The target was a beta-lactamase from Streptomycetaceae, possibly a single domain of the enzyme. Its site consisted of a beta strand available for pairing, the largely hydrophobic sheet around it, and one side of a neighbouring helix.

Target sequence: MSNVSDGQNWGVGAAGSPTATPVLKNGWPARETTHLWVVNSVGIVEYTGHTLLVVVLTDGQPTLETGISLVEQTATTLVHALVDGA

Starting minibinder, 91 residues: SAYVGAAAFRVKGDPEKMLKLGEKMMEKMMKLEGEVLVLPFAVLNPTKEEILKEGEKFLKKTDSPEVKKMIKRMVKAILEALEEFLAEEAQ

A model of the two together, with the target as the first chain:
Amino acid sequence: MSNVSDGQNWGVGAAGSPTATPVLKNGWPARETTHLWVVNSVGIVEYTGHTLLVVVLTDGQPTLETGISLVEQTATTLVHALVDGA
Amino acid sequence: SAYVGAAAFRVKGDPEKMLKLGEKMMEKMMKLEGEVLVLPFAVLNPTKEEILKEGEKFLKKTDSPEVKKMIKRMVKAILEALEEFLAEEAQ
């Protein structure tokens, strides 16, 4: 699995070094029960000399774009908290 | 509004194996549909002890029985994924 493809440049890699190539997988199915989006990303992220496994699931999202933004914000916050001691 | 489940772990070793651990965690977490889940786990090592300790931190931050139930379900999902991963690694 490549880490990024055309038109899908998003996910937990947003939390890592821009010079590192993250290994990640993204998902964005709609739930049949709610008809809202599940937007998730899991990956290995390099940040300030640390190698991190990051898992983010968002659910109940009204649009794909809101889910993507939440995934990336959550991943960044979590990585910074873990490494920087926030 | 949004439902969020999240965890991050400092890891060592083969990135492909660690990604599989993460995929297992995601699979278990997806089964928690229909509940509000806001748990940004920040755990240095993906061990049972560290995951339980992080869960206890979140339990202390709330008096809501509903939120406590969700924290416990999140912790259980992460631990099940870890146990399955470790069992597969032992073979």

All structures and binding effects described here came from computation, not from experiment.

In the starting design, the first baseline, binder residues 3, 5, 7, 9 and 11 formed backbone hydrogen bonds with target Asp59, Leu57, Val55, Leu53 and Thr51, respectively. The binder's first helix lay across the target sheet, while its Ala8, Pro40, Ala42 and Leu44 met the target helix around Leu78 and Leu82. Every replacement was made in the binder and judged against the baseline, meaning the best design up to that point.

The mutant combining A8I and E23H was predicted to be neutral. Ala8 had touched target Leu78 and Leu82, and isoleucine also reached Leu52, Val54 and Val79. In the first helix, His23 lay against target Lys25 and Val42 but gave up glutamate's salt bridge to the lysine. The two effects may have cancelled, or both may have been small.

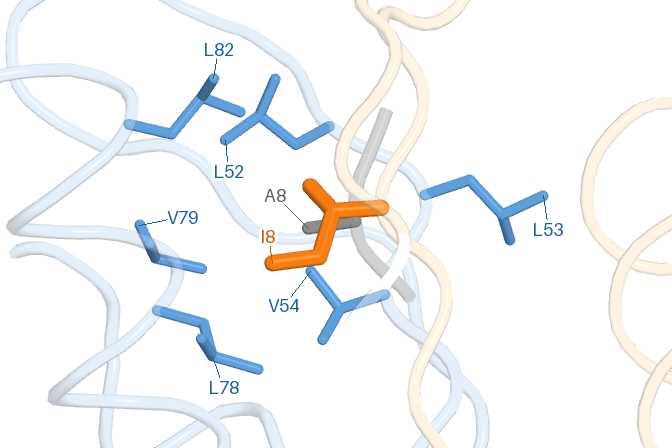
A8I is shown with the old side chain in gray, the new one in orange, and target residues including Leu52, Val54, Leu78 and Leu82 in blue. Throughout, dashed lines are the polar contacts of just the one model drawn; the text goes by what most predictions agree on, which may be fewer bonds.

P15F left predicted binding about the same. Pro15, in the first helix, had only grazed target Ile44, whereas phenylalanine rested on both Ile44 and Thr51. Covering this extra surface brought no evident advantage.

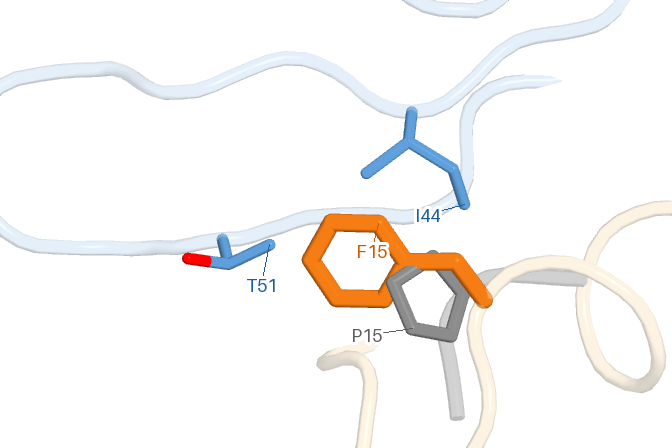
P15F is shown beside target Ile44 and Thr51.

F9Y with L19D was predicted to weaken binding greatly. Binder Phe9 had paired with and leaned on target Leu53, while Leu19 had covered target Lys25, Val42 and Gly43. The mutant could not be placed reliably, so its contacts were unknown. Burying a carboxylate on a mostly nonpolar patch was a plausible cause, though the tyrosine hydroxyl could also have contributed.

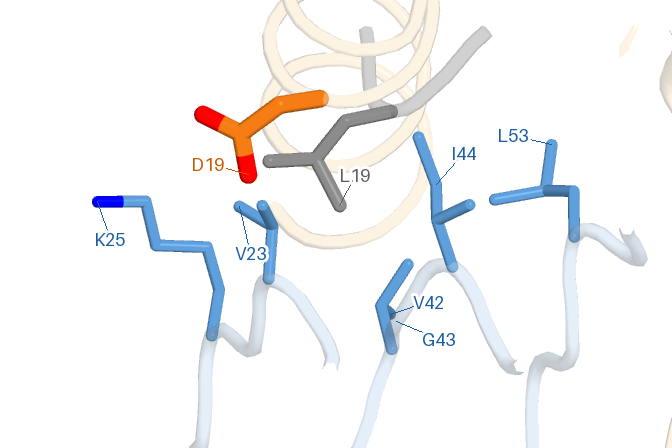
L19D is shown with nearby target residues, including Lys25, Val42 and Gly43.

Together, Y3R and P40L produced no predicted gain or loss. Arg3 kept tyrosine's contact and hydrogen bond with target Asp59, consistent with a bond made through the backbone. In the second strand, Leu40 only brushed target Thr74 and Leu78, although the smaller proline had sat firmly against Leu78.

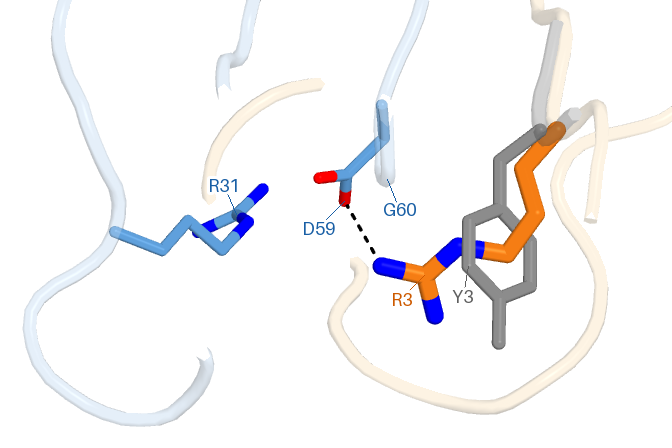
Y3R appears with target Arg31, Asp59 and Gly60.

A42G was predicted to be neutral. Removing the methyl group from this second-strand position reduced its contact with target Leu82 to a light touch on Leu78 and Leu82. That small hydrophobic contact appeared to be dispensable.

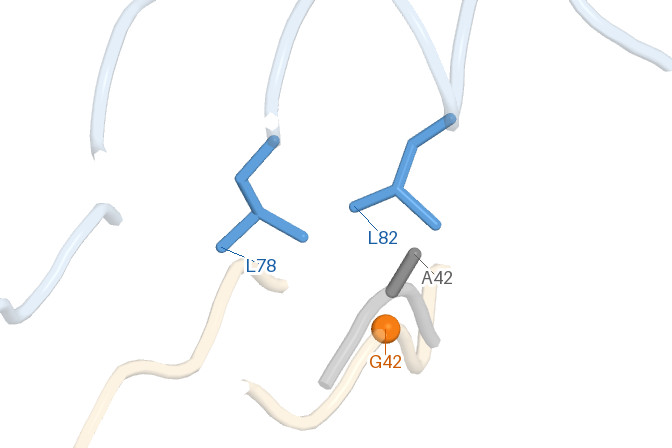
A42G is drawn next to target Leu78 and Leu82.

With A7V, predicted binding was essentially unchanged. Valine preserved the backbone hydrogen bond to target Val55 and added side-chain contact with it. Beta-branched residues generally suit strands, but alanine served equally well here.

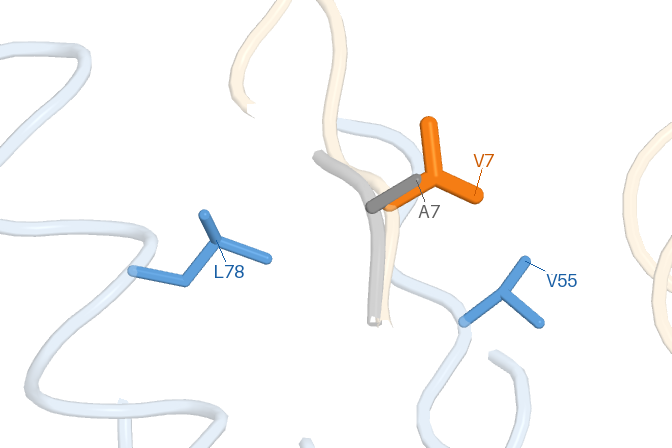
A7V is shown with target Val55 and Leu78.

G5A was predicted neither to improve nor to impair binding. Like glycine, alanine hydrogen-bonded to the backbone of target Leu57, and its methyl group found no target contact of its own.

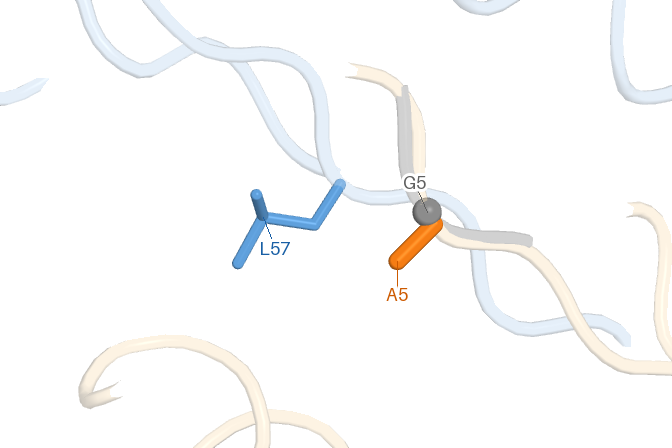
G5A appears alongside target Leu57.

The R10K replacement was neutral in the prediction. Arg10, at the end of the first strand, had lain against target Leu52. Lysine kept the positive charge but only skimmed His50, Thr51 and Leu52, suggesting that close contact there was not essential.

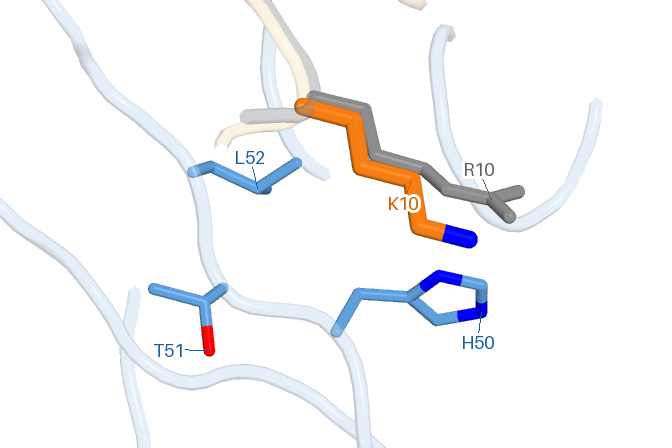
R10K is drawn with target His50, Thr51 and Leu52.

L44T made no appreciable difference to predicted binding. Leu44 had reached from a binder loop to target Leu82, whereas the shorter, more polar threonine had no lasting contact with the target. The salt bridge from binder Glu33 to target Arg31 also disappeared, while binder Arg10 gained a hydrogen bond to target His50.

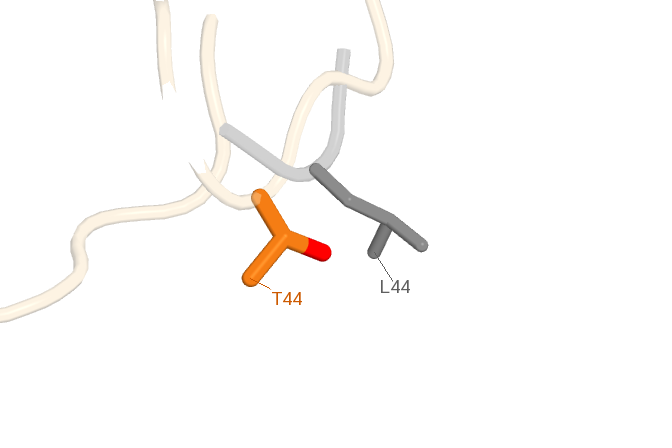
L44T is shown with the old binder laid onto the new pose and no target residue near enough to draw.

Combining V11T and L19D gave a large predicted loss. Thr11 retained valine's backbone bond to target Thr51 and its contacts with Thr51 and Leu52, but lost Leu53. Asp19 left the target Lys25, Val42 and Gly43 patch and made only glancing contact with Val23 and Ile44. Both mutants containing L19D fared badly, which pointed to a need for nonpolar cover there, although that replacement was never tested alone.

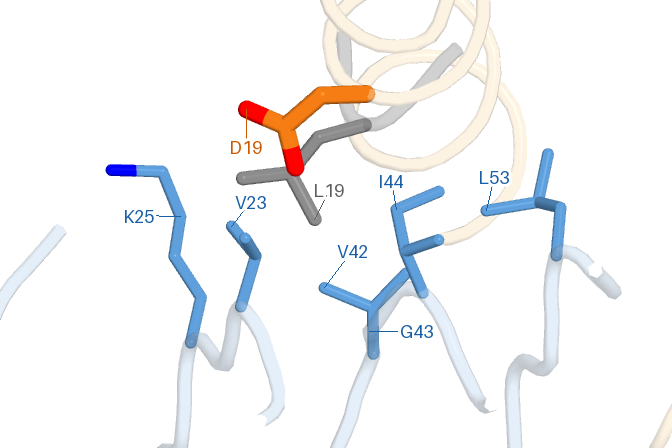
L19D appears among target Val23, Lys25, Val42, Gly43, Ile44 and Leu53.

L44P with E50N was predicted to improve binding, and both replacements entered the baseline. Pro44 touched target Leu82 more lightly than leucine had, and position 50, in the second helix, had no persistent target contact before or after. Elsewhere, binder Pro15 settled against target Ile44, and binder Glu33 lost its salt bridge to target Arg31. These contacts did not explain the gain. Proline may have stiffened the loop, but the two replacements could not be separated.

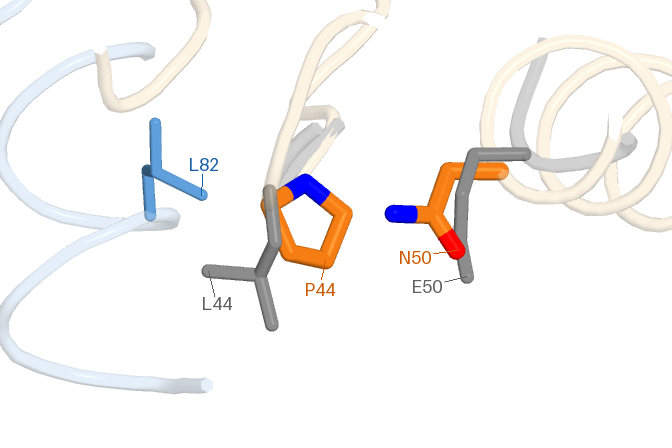
L44P and E50N are shown with target Leu82.

F9L was predicted to be neutral against this new baseline. Leucine kept the backbone bond to target Leu53 but lost the ring's contact with that residue. The strand pairing evidently did not depend on an aromatic side chain at this position.

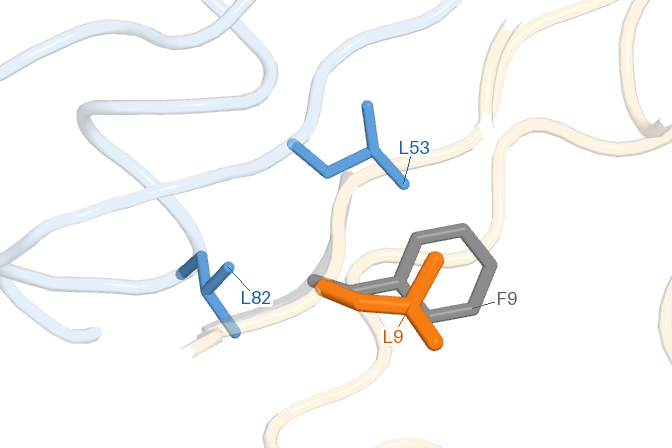
F9L is drawn with target Leu53 and Leu82.

Predicted binding held steady with L21I. Both isomers reached from the first helix to target Leu53, so this hydrophobic contact seemed indifferent to where the side chain branched.

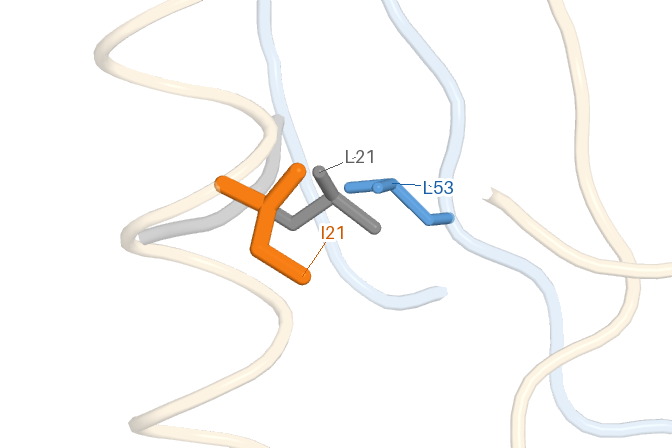
L21I appears beside target Leu53.

R10L brought no clear change in predicted binding. In this baseline, Arg10 hydrogen-bonded to target His50 and the backbone of Leu82, and also lay against Leu52 and Leu82. Leucine lost both bonds but made contact with all three residues, so nonpolar packing may have substituted for the polar interactions.

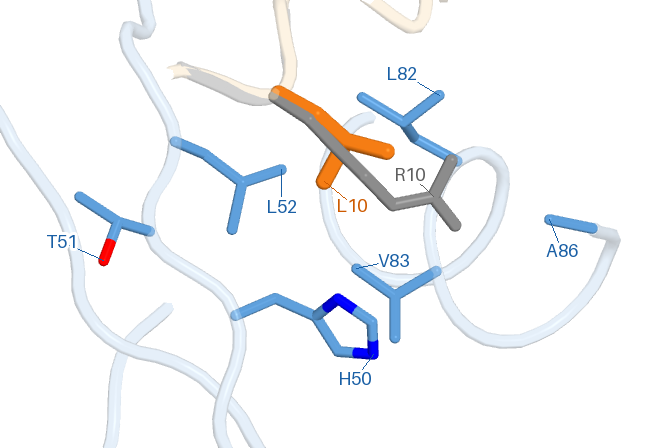
R10L is shown among target residues including His50, Leu52 and Leu82.

The pair R10P and M30Q was predicted to impair binding. Pro10 lost arginine's hydrogen bonds and sat only loosely near target Thr51, Leu52 and Leu82. Gln30 kept methionine's contact with target Leu57 and added a hydrogen bond from its backbone to target Arg31, while binder Pro15 and Met18 both came away from target Ile44. Since lysine and leucine had been tolerated at position 10, proline's constrained backbone and missing amide hydrogen may have disturbed the strand, though M30Q could not be excluded.

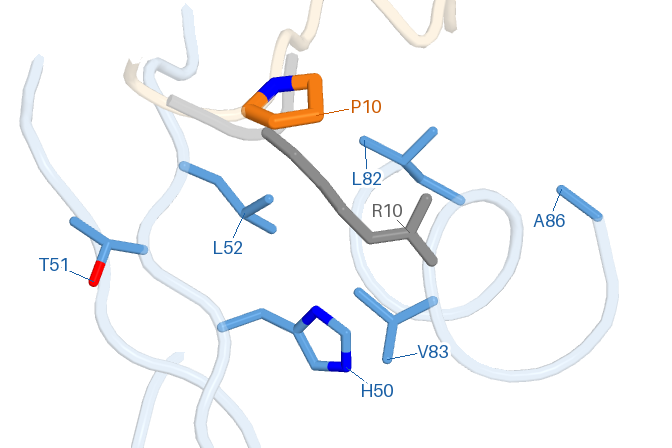
R10P is drawn with target residues including Thr51, Leu52 and Leu82.

G5L was predicted to strengthen binding and was carried into the baseline. Leu5 made the same backbone bond to target Leu57 as glycine, with no new target contact of its own, while neighbouring binder Val4 gained one with target Thr58. Leucine may have steadied the strand or filled space within the binder. Alanine had been neutral in the earlier baseline, so side-chain size probably mattered more than simply removing glycine.

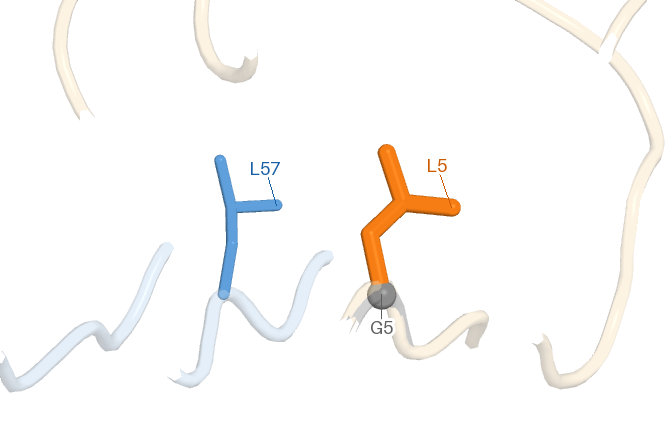
G5L is shown next to target Leu57.

For A42Q, the predicted effect was neutral. Alanine had contacted target Leu82, and the longer glutamine lay against Leu78 instead, one helical turn away. Together with the glycine result, this suggested a position permissive in both size and polarity.

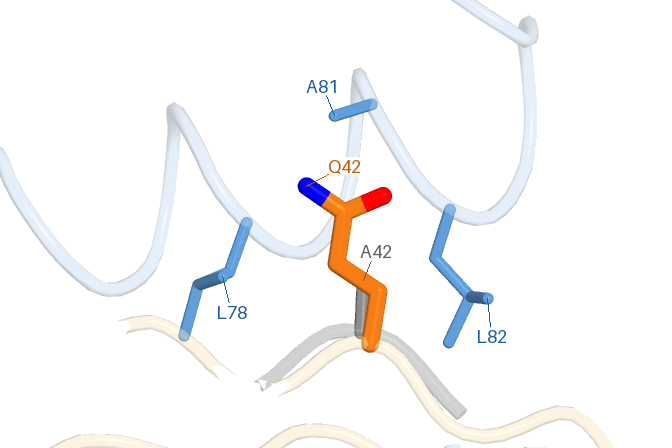
A42Q appears with target Leu78, Ala81 and Leu82.

L5M was predicted to leave binding about where it was, and leucine stayed in the baseline. Methionine maintained the backbone bond to target Leu57, again without side-chain contact. Its similar showing fitted the idea that a sizeable nonpolar residue suited this position, whatever its exact shape.

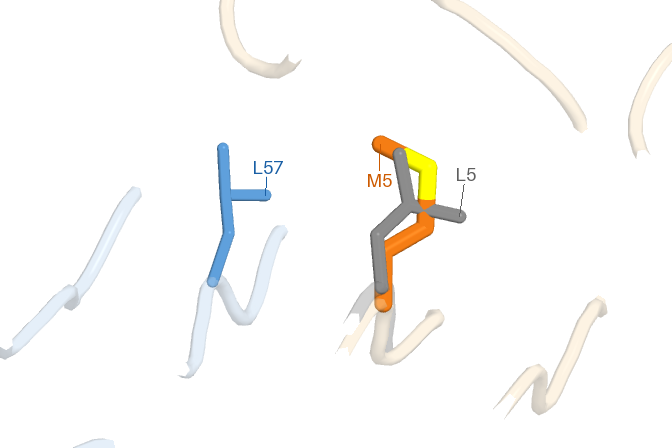
L5M is drawn alongside target Leu57.

A8D together with L21F was predicted to be strongly deleterious. Asp8 lost alanine's contact with target Leu78 and only grazed Thr51 and Leu52, whereas Phe21 still met target Leu53. The start of the strand slipped by two residues: binder Tyr3 now paired with target Leu57, and binder Ser1 took over target Asp59. A charge facing the hydrophobic target helix may have forced this shift, although the added bulk at position 21 could have played a part.

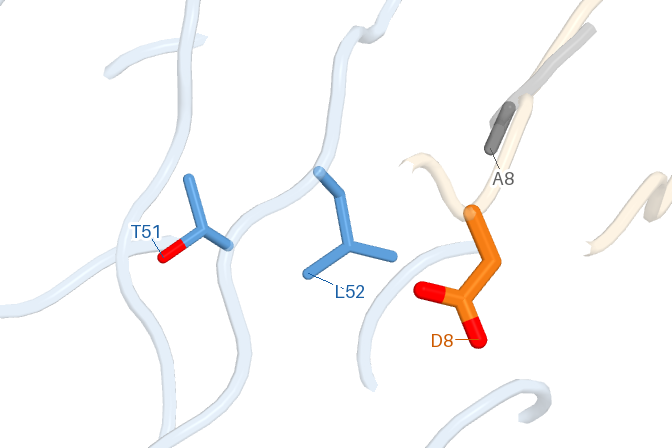
A8D is shown with target Thr51 and Leu52, with the old binder laid onto the new pose.

The best design overall carried G5L, L44P and E50N. It was predicted to bind better than the starting design, and its interface was modelled with confidence.

Final sequence: SAYVLAAAFRVKGDPEKMLKLGEKMMEKMMKLEGEVLVLPFAVPNPTKENILKEGEKFLKKTDSPEVKKMIKRMVKAILEALEEFLAEEAQ

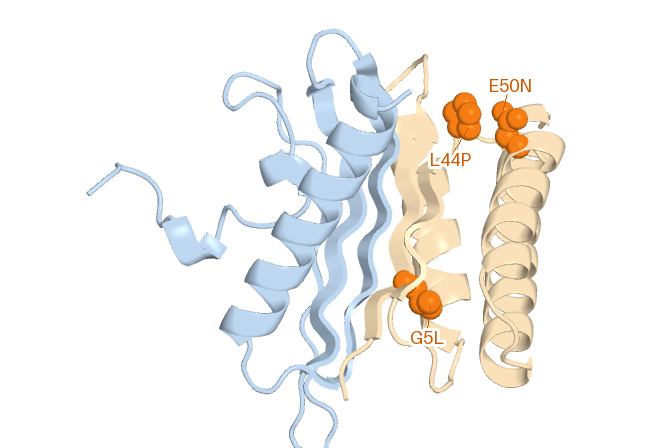
The whole final complex is shown with the target in pale blue, the binder in pale orange, and side chains that differ from the start as orange spheres.

Overall, the predictions favored a binder that extended the target's sheet, with positions 3, 5, 7, 9 and 11 pairing in register from target Asp59 to Thr51. Leucine or methionine was preferred at binder position 5, while positions 3, 7, 9 and 10 each accepted more than one side chain. Nonpolar residues flanked this pairing on both sides. Binder Val4 and Ala8 faced target Leu70, Thr74 and Leu78 on the helix. Over the sheet, binder Leu19 covered target Val23, Val42 and Gly43, leucine or isoleucine at position 21 met target Leu53, and binder methionines 25, 26, 29 and 30 covered the area around target Val55 and Leu57. Outside the main interface, Pro44 and Asn50 were favored as a pair.

The predictions disfavored mutants that put aspartate at binder position 8 or 19, or proline at position 10, though each was seen only alongside another replacement. Extra hydrophobic contact at positions 7 and 15 earned nothing evident, and the salt bridge to target Arg31 was dispensable. What they favored was an unbroken, well-supported pairing strand with uncharged, nonpolar side chains over the hydrophobic patches on either side.